# Interface substitutions in a minibinder against a Stage 0 sporulation protein A homolog

## The starting design

The starting design is a 70-residue minibinder that rests two helices against the Stage 0 sporulation protein A homolog from a Clostridia bacterium. All structures and binding effects described here come from computed models of the complex, not from measurement.

Target sequence: MRILIIDDSKFSQITTAKMLRSVIPDIEVIFADDGEQGWQRYREYRPDYVFVDLLMPNMDGQTLIKMIKKDNHEANIVVISADVQHSVRQELEEFGIRAFFNKPFSVEKAQSVAKLIKGDE

Starting binder sequence: MTLSKEETEEIFERIDRVAKRNEPILMENDEIFMDLLRASEVLFAKPGKKLSEEEERIIKKALEVIEELE

Backbone model:
């Protein structure tokens, strides 16, 4: 299984990767540091799941999600972000994201992701 | 101890700098990673609030790690 983690914080990237690896065996992790790199690597690597931080500079996470969903409506997108307005979260849920989690990411939140992945099997 | 918003942001930036410079260590060493994670969780919860004694120990331990690795 291949995952793409898009977050401008290296520590946040590592946190997400370590929590996911603790509950999901044999995942290949690809990092992207911003929305532009995230879009490039999404297209290049065609990941099974995409984890997106919204609170990158200039709100690039929302735009990136819309671009990915326009390209593939069935793309498996999980949002991991600090506090955002309820209307932002609601809009993203209407775009069909698989889950939304507030930072900090945790083993419990990673377990929820693992259940989504297992349900897809 | 009470950390200002600016002091909190500075500690986050230092943690991120450590992560950029030491990604393999943080990926492979759970103890170092957890020291930084616990501090990050304290900082996320309550910027500007007075820290408990345990929260102070957590931040001080993270600062030791940061000073060694940055």

Binder residues I15, A19 and L26 on helix 1 and F33, L36 and L37 on helix 2 gather around target F11. Binder D16 hydrogen-bonds to target S9 and the adjoining backbone, while binder E23 and D30 form salt bridges with target K10 and K18, respectively. Farther along helix 2, binder F44 meets the target loop bearing K103 and P104. Each step modifies the best design so far, called the template.

## Helix 2 and the salt bridges

Step 1 changes V to I at position 42 of helix 2, where the valine has no lasting contact with the target. Once the substitution is introduced, the design is predicted to bind neither more tightly nor more weakly. I42 also makes no steady contact, which probably explains the indifference, and the template is unchanged.

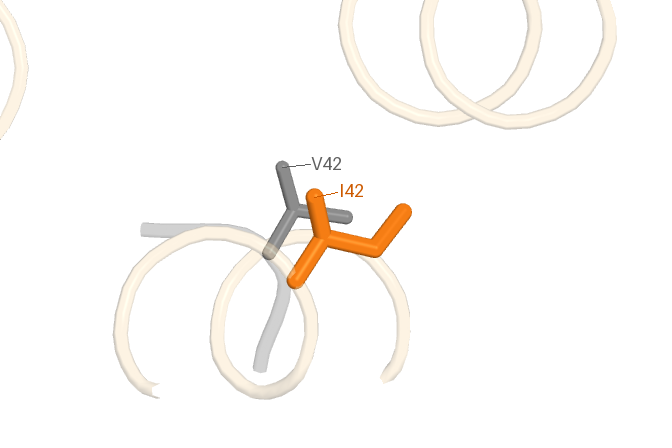
V to I at binder position 42, with the old side chain gray and the new one orange; target residues, blue in close-ups, are too distant to be drawn here. These views use one predicted model apiece and draw its polar contacts as dashes; the text goes by what most predictions agree on, which may be fewer bonds.

Step 2 considers D to T at position 30, the helix 2 aspartate paired with target K18. Predicted affinity is neither raised nor lowered appreciably. The uncharged T30 gives up the salt bridge and finds no other partner, suggesting that this ion pair contributes little, as is common where water competes for the charges. The template keeps D30.

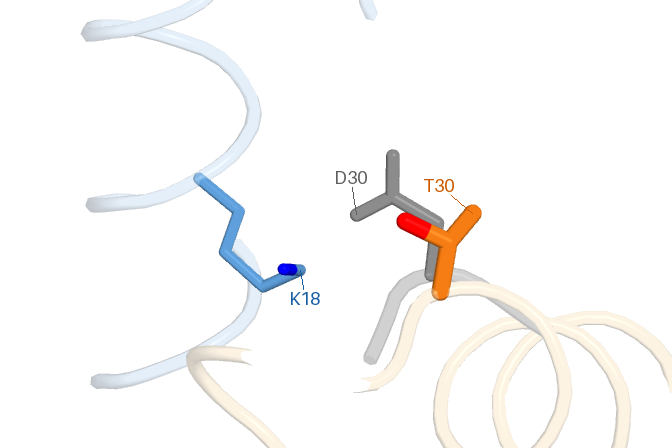
D to T at binder position 30, shown with target K18.

Step 3 changes E to D at position 23 of helix 1, where the glutamate lies against target K10 and I14 and pairs with the K10 charge. The variant's modelled grip on the target loosens. D23 preserves the salt bridge and the I14 contact but no longer packs against K10. The extra methylene of glutamate therefore seems useful for lying along the lysine, and E23 stays.

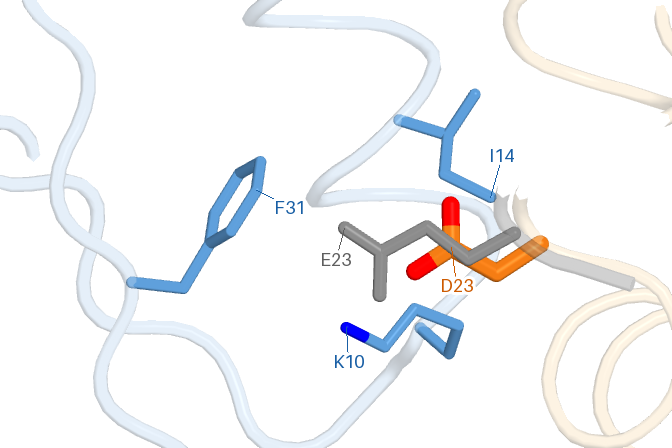
E to D at binder position 23, shown with target K10, I14 and F31.

## Beside target K10 and F11

Step 4 changes A to Q at position 19, a helix 1 alanine that touches target K10 and F11. The predicted effect on binding is a large reduction. The variant cannot be placed reliably on the target, so its contacts are unknown. A long polar side chain plausibly does not fit where a methyl group sat, and the substitution is dropped.

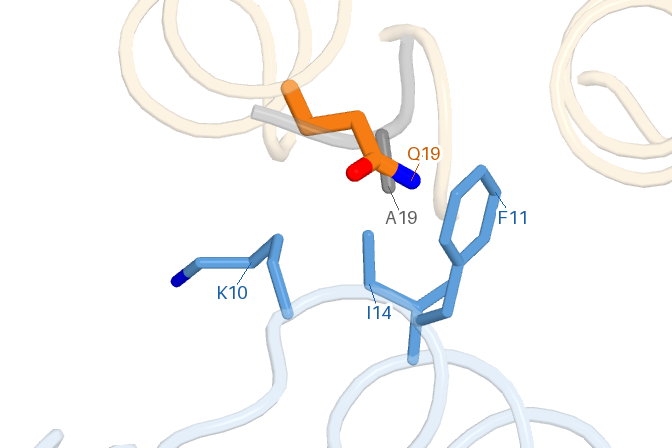
A to Q at binder position 19, shown with target K10, F11 and I14.

Step 5 combines A to G at position 19 with L to R at position 36 of helix 2. Both original residues touch target F11, and the alanine also meets target K10. The variant is predicted to perform far worse than the template and is discarded. No dependable binding arrangement emerges. Glycine removes a methyl group and tends to destabilize helices, while arginine brings charge to a nonpolar contact, so either could be responsible.

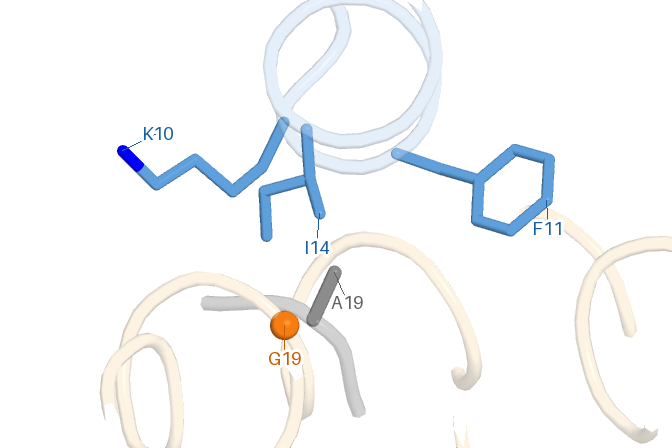
A to G at binder position 19, shown with target K10, F11 and I14.

## The target loop at K103 and P104

Step 6 changes F to Y at position 44 and P to A at position 47. Binder F44 rests on target K103 and P104, whereas P47 lies in a binder loop without steady target contact. With these substitutions, predicted affinity rises, and the variant becomes the template. Y44 touches the same target residues and A47 none consistently, so the contacts do not explain the gain. The added hydroxyl may suit a partly polar edge, or alanine may relax the binder loop, but neither substitution is tested alone.

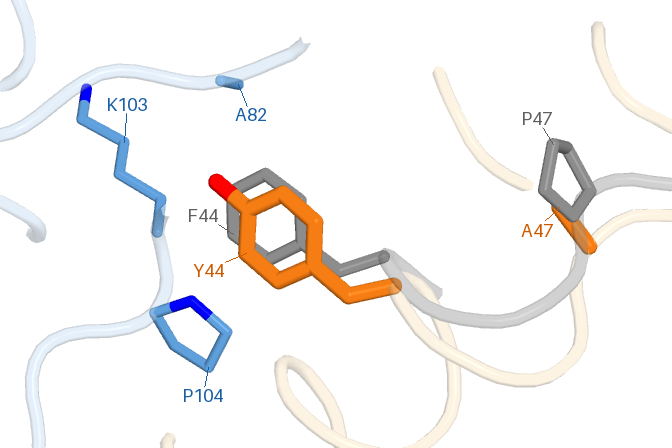
F to Y at binder position 44 and P to A at position 47, shown with target A82, K103 and P104.

## The surroundings of target F11 and the interface edges

Step 7 changes A to L at position 19, again replacing the methyl group beside target K10 and F11. Once leucine is introduced, the design becomes a much weaker binder in the prediction. L19 touches the same residues, but binder D16 loses its hydrogen bond and packing with target S9 and its hydrogen bond to the target F11 backbone. Meanwhile, binder E23 reaches target F31, and binder M27 reaches target A17 and R21. The added bulk apparently shifts helix 1 at a cost that the new contacts do not repay. A19 is retained.

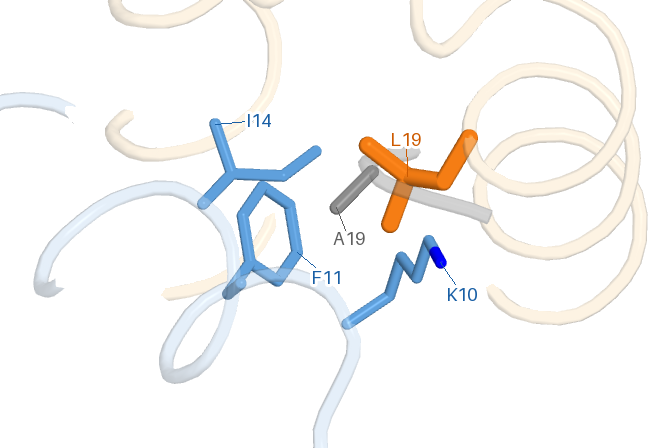
A to L at binder position 19, shown with target K10, F11 and I14.

Step 8 considers K to Y at position 20 together with E to W at position 41. In the template, K20 lies against target K10, and E41 only grazes target P104. Computed affinity is lowered, so neither substitution is kept. W41 does settle against the proline, but Y20 hardly reaches target K10, and binder E23 stops packing against that lysine. Losses around the lysine may outweigh the new contact, although the two effects cannot be separated.

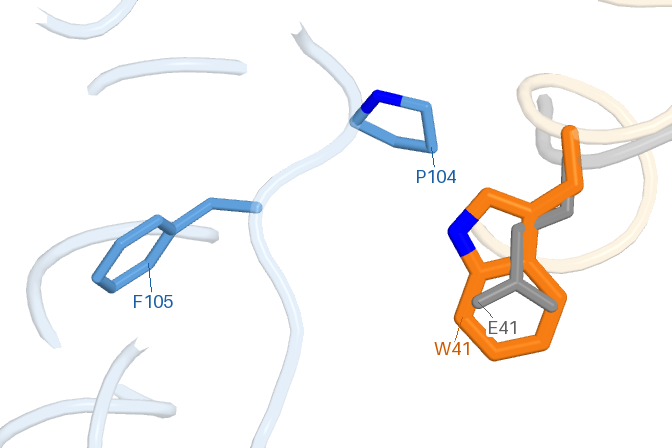
E to W at binder position 41, shown with target P104 and F105.

Step 9 changes A to I at position 19 and L to V at position 37. The alanine meets target K10 and F11, and the leucine meets F11 from helix 2. The predicted grip loosens greatly. Both new residues keep those partners, and binder M34 and S40 gain contacts with target M19 and F11, respectively. However, binder L26 leaves target F11 and I14, and binder E23 loses its packing against target K10. Bulk at position 19 may again displace helix 1, though the shorter V37 could contribute. The template stands.

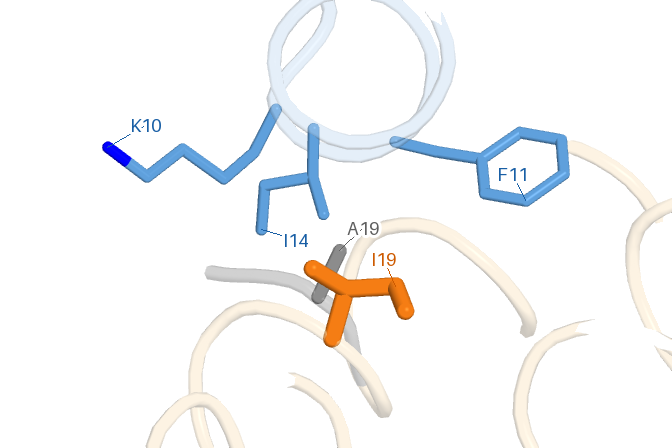
A to I at binder position 19, shown with target K10, F11 and I14.

Step 10 changes L to T at position 26. This helix 1 leucine spans target F11 and I14, and its backbone hydrogen-bonds to target K18. Judged against the template, the effect is a large reduction in predicted binding. The model gives no trustworthy placement for the variant. Threonine is shorter, more polar and less suited to helices, and it probably cannot cover this nonpolar patch. L26 remains.

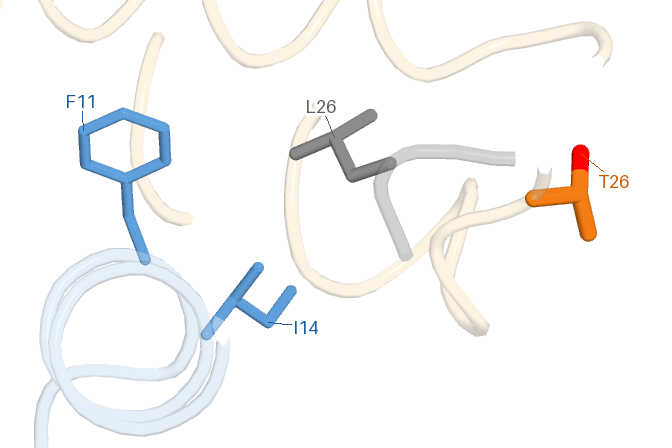
L to T at binder position 26, with the variant overlaid on the template's pose and target F11 and I14 drawn.

Step 11 pairs K to Y at position 20, which touches target K10, with L to R at position 26, which touches target F11 and I14. In the model, this variant performs far worse than the template and is not kept. Y20 maintains its contact, but R26 has no stable partner on the target. Binder F33 loses target I14 and binder L37 loses target F11, while binder M27 moves onto F11. As with threonine, the result suggests a need for a nonpolar side chain at position 26, although Y20 may share the cost.

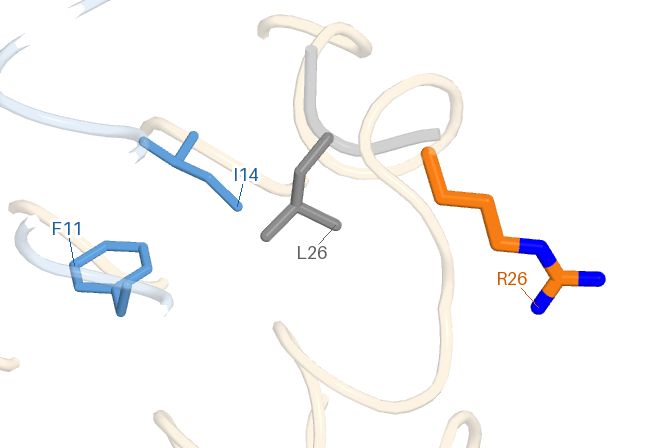
L to R at binder position 26, shown with target F11 and I14.

Step 12 changes I to L at position 15, where helix 1 leans on target F11. With leucine, predicted affinity stays about where it was. L15 only brushes that residue, so a lighter contact from a similarly sized aliphatic side chain appears tolerable. The template keeps I15.

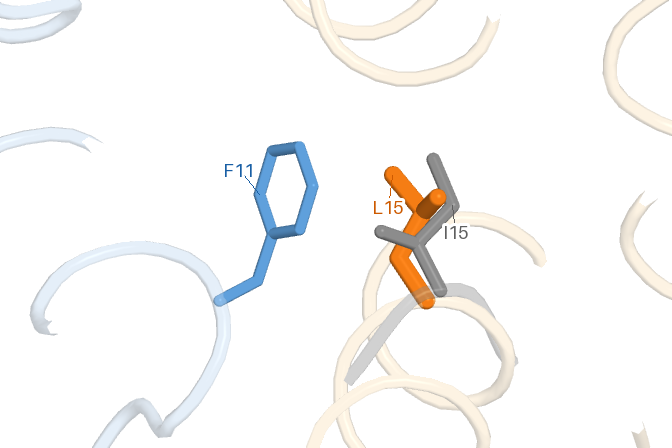
I to L at binder position 15, shown with target F11.

Step 13 changes I to W at position 15, against target F11, and E to V at position 41, in marginal contact with target P104. Once both are introduced, the design is expected to be a far weaker binder. V41 remains marginal and W15 contacts target F11, but binder L26 and L37 both lose their hold on that phenylalanine. The large indole may crowd them away, though its effect is not isolated. Neither substitution is carried forward.

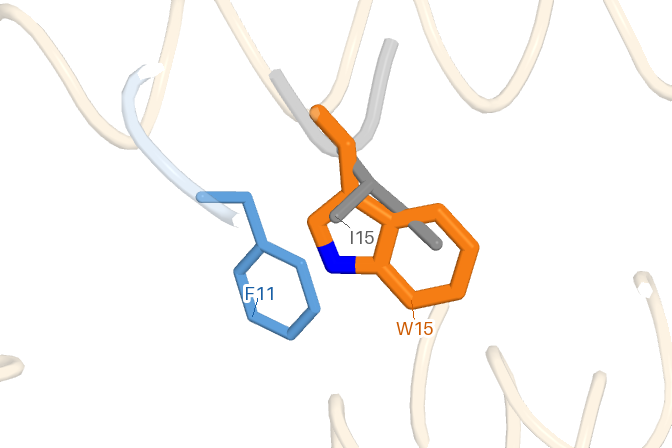
I to W at binder position 15, shown with target F11.

## Along binder helix 1

Step 14 considers M to F at position 27. In the template, the methionine lies against target I14 and K18, with a backbone hydrogen bond to the latter. Predicted affinity is raised, and F27 joins Y44 and A47 in the template. The phenylalanine preserves the earlier interactions and adds target A17 and F31. Its broad, rigid ring probably covers more nonpolar surface between the target helix and the neighboring strand without disturbing other contacts.

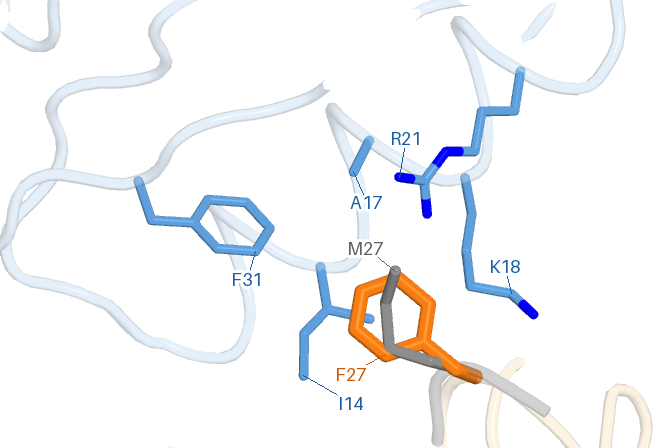
M to F at binder position 27, shown with target I14, A17, K18, R21 and F31.

Step 15 changes N to H at position 22, where the asparagine makes no persistent target contact. The modelled grip neither tightens nor loosens noticeably. H22 does not engage the target either, consistent with a position outside the binding surface, and N22 stays.

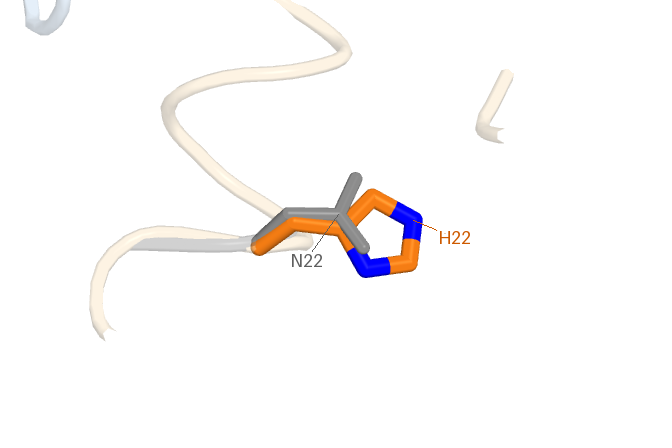
N to H at binder position 22, with no target residue near enough to be drawn.

Step 16 changes D to V at position 16. The aspartate sits against target S9 and hydrogen-bonds to it and to the backbone of target K10 and F11. The computed effect on binding is a large reduction, and D16 is retained. The valine variant has no reliably defined position on the target. Aspartate likely caps the exposed backbone NH groups at the start of the target helix, which a hydrocarbon side chain cannot do.

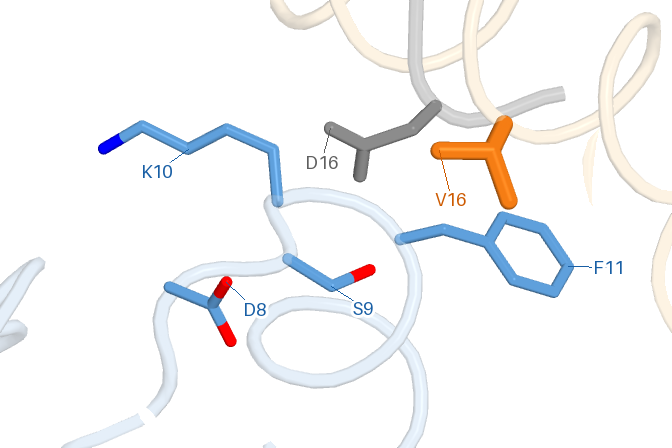
D to V at binder position 16, shown with target D8, S9, K10 and F11.

Step 17 combines K to R at position 20, beside target K10, with N to H at position 22, which has no steady partner. The variant is predicted to perform on par with the template. R20 still lies against target K10, and H22 remains unengaged. Arginine presumably offers much the same aliphatic stem as lysine, and the template is unchanged.

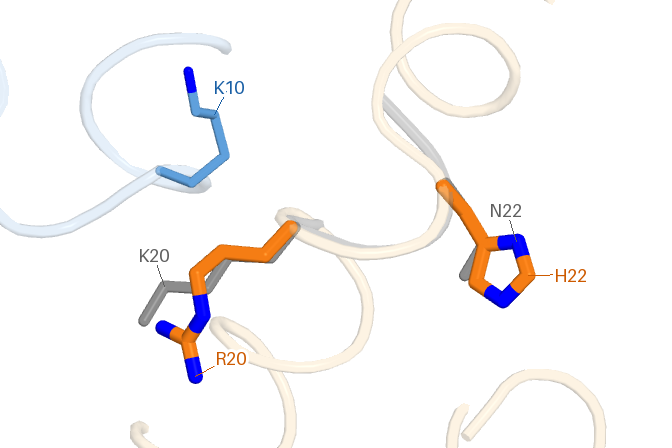
K to R at binder position 20 and N to H at position 22, shown with target K10.

## The complete interface

The best design is the template from step 14, which is predicted to bind better than the starting design and has a confidently modelled interface. It carries M to F at position 27, F to Y at position 44 and P to A at position 47. In this model, binder Y44 touches target A82 as well as K103 and P104.

Final binder sequence: MTLSKEETEEIFERIDRVAKRNEPILFENDEIFMDLLRASEVLYAKAGKKLSEEEERIIKKALEVIEELE

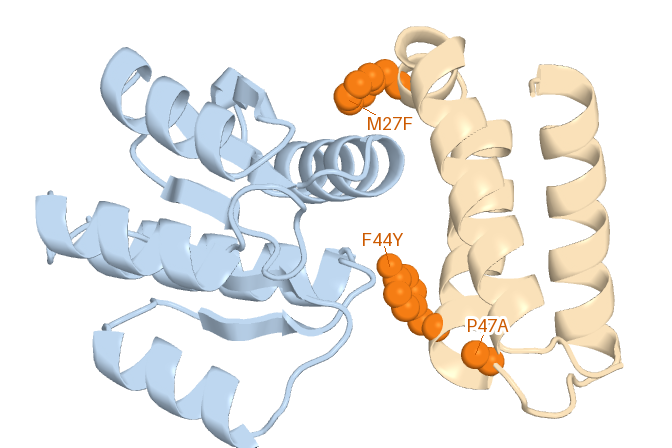
The whole final complex, with the target pale blue, the binder pale orange and the side chains that differ from the start as orange spheres.

The predictions favor a close nonpolar fit around target F11 and I14, with alanine at binder position 19, leucine at 26 and a medium aliphatic residue at 15. Binder F33, L36 and L37 complete this surface, although none is varied alone. On either side, the models favor aspartate at binder position 16 for hydrogen bonds to the start of the target helix, and phenylalanine at 27 to reach target A17 and F31.

Glutamate is preferred to aspartate at binder position 23, lysine and arginine serve about equally at 20, and the salt bridge from 30 appears dispensable. Binder Y44, against the target loop, and A47 are supported only as a pair.

The predictions argue against enlarging binder position 19, making 26 polar or removing the hydrogen-bonding group at 16. Combined substitutions also cast doubt on tryptophan at 15 or 41, glycine at 19, tyrosine at 20 and arginine at 36. Added contacts appear most useful when they leave the existing fit around target S9, K10 and F11 intact.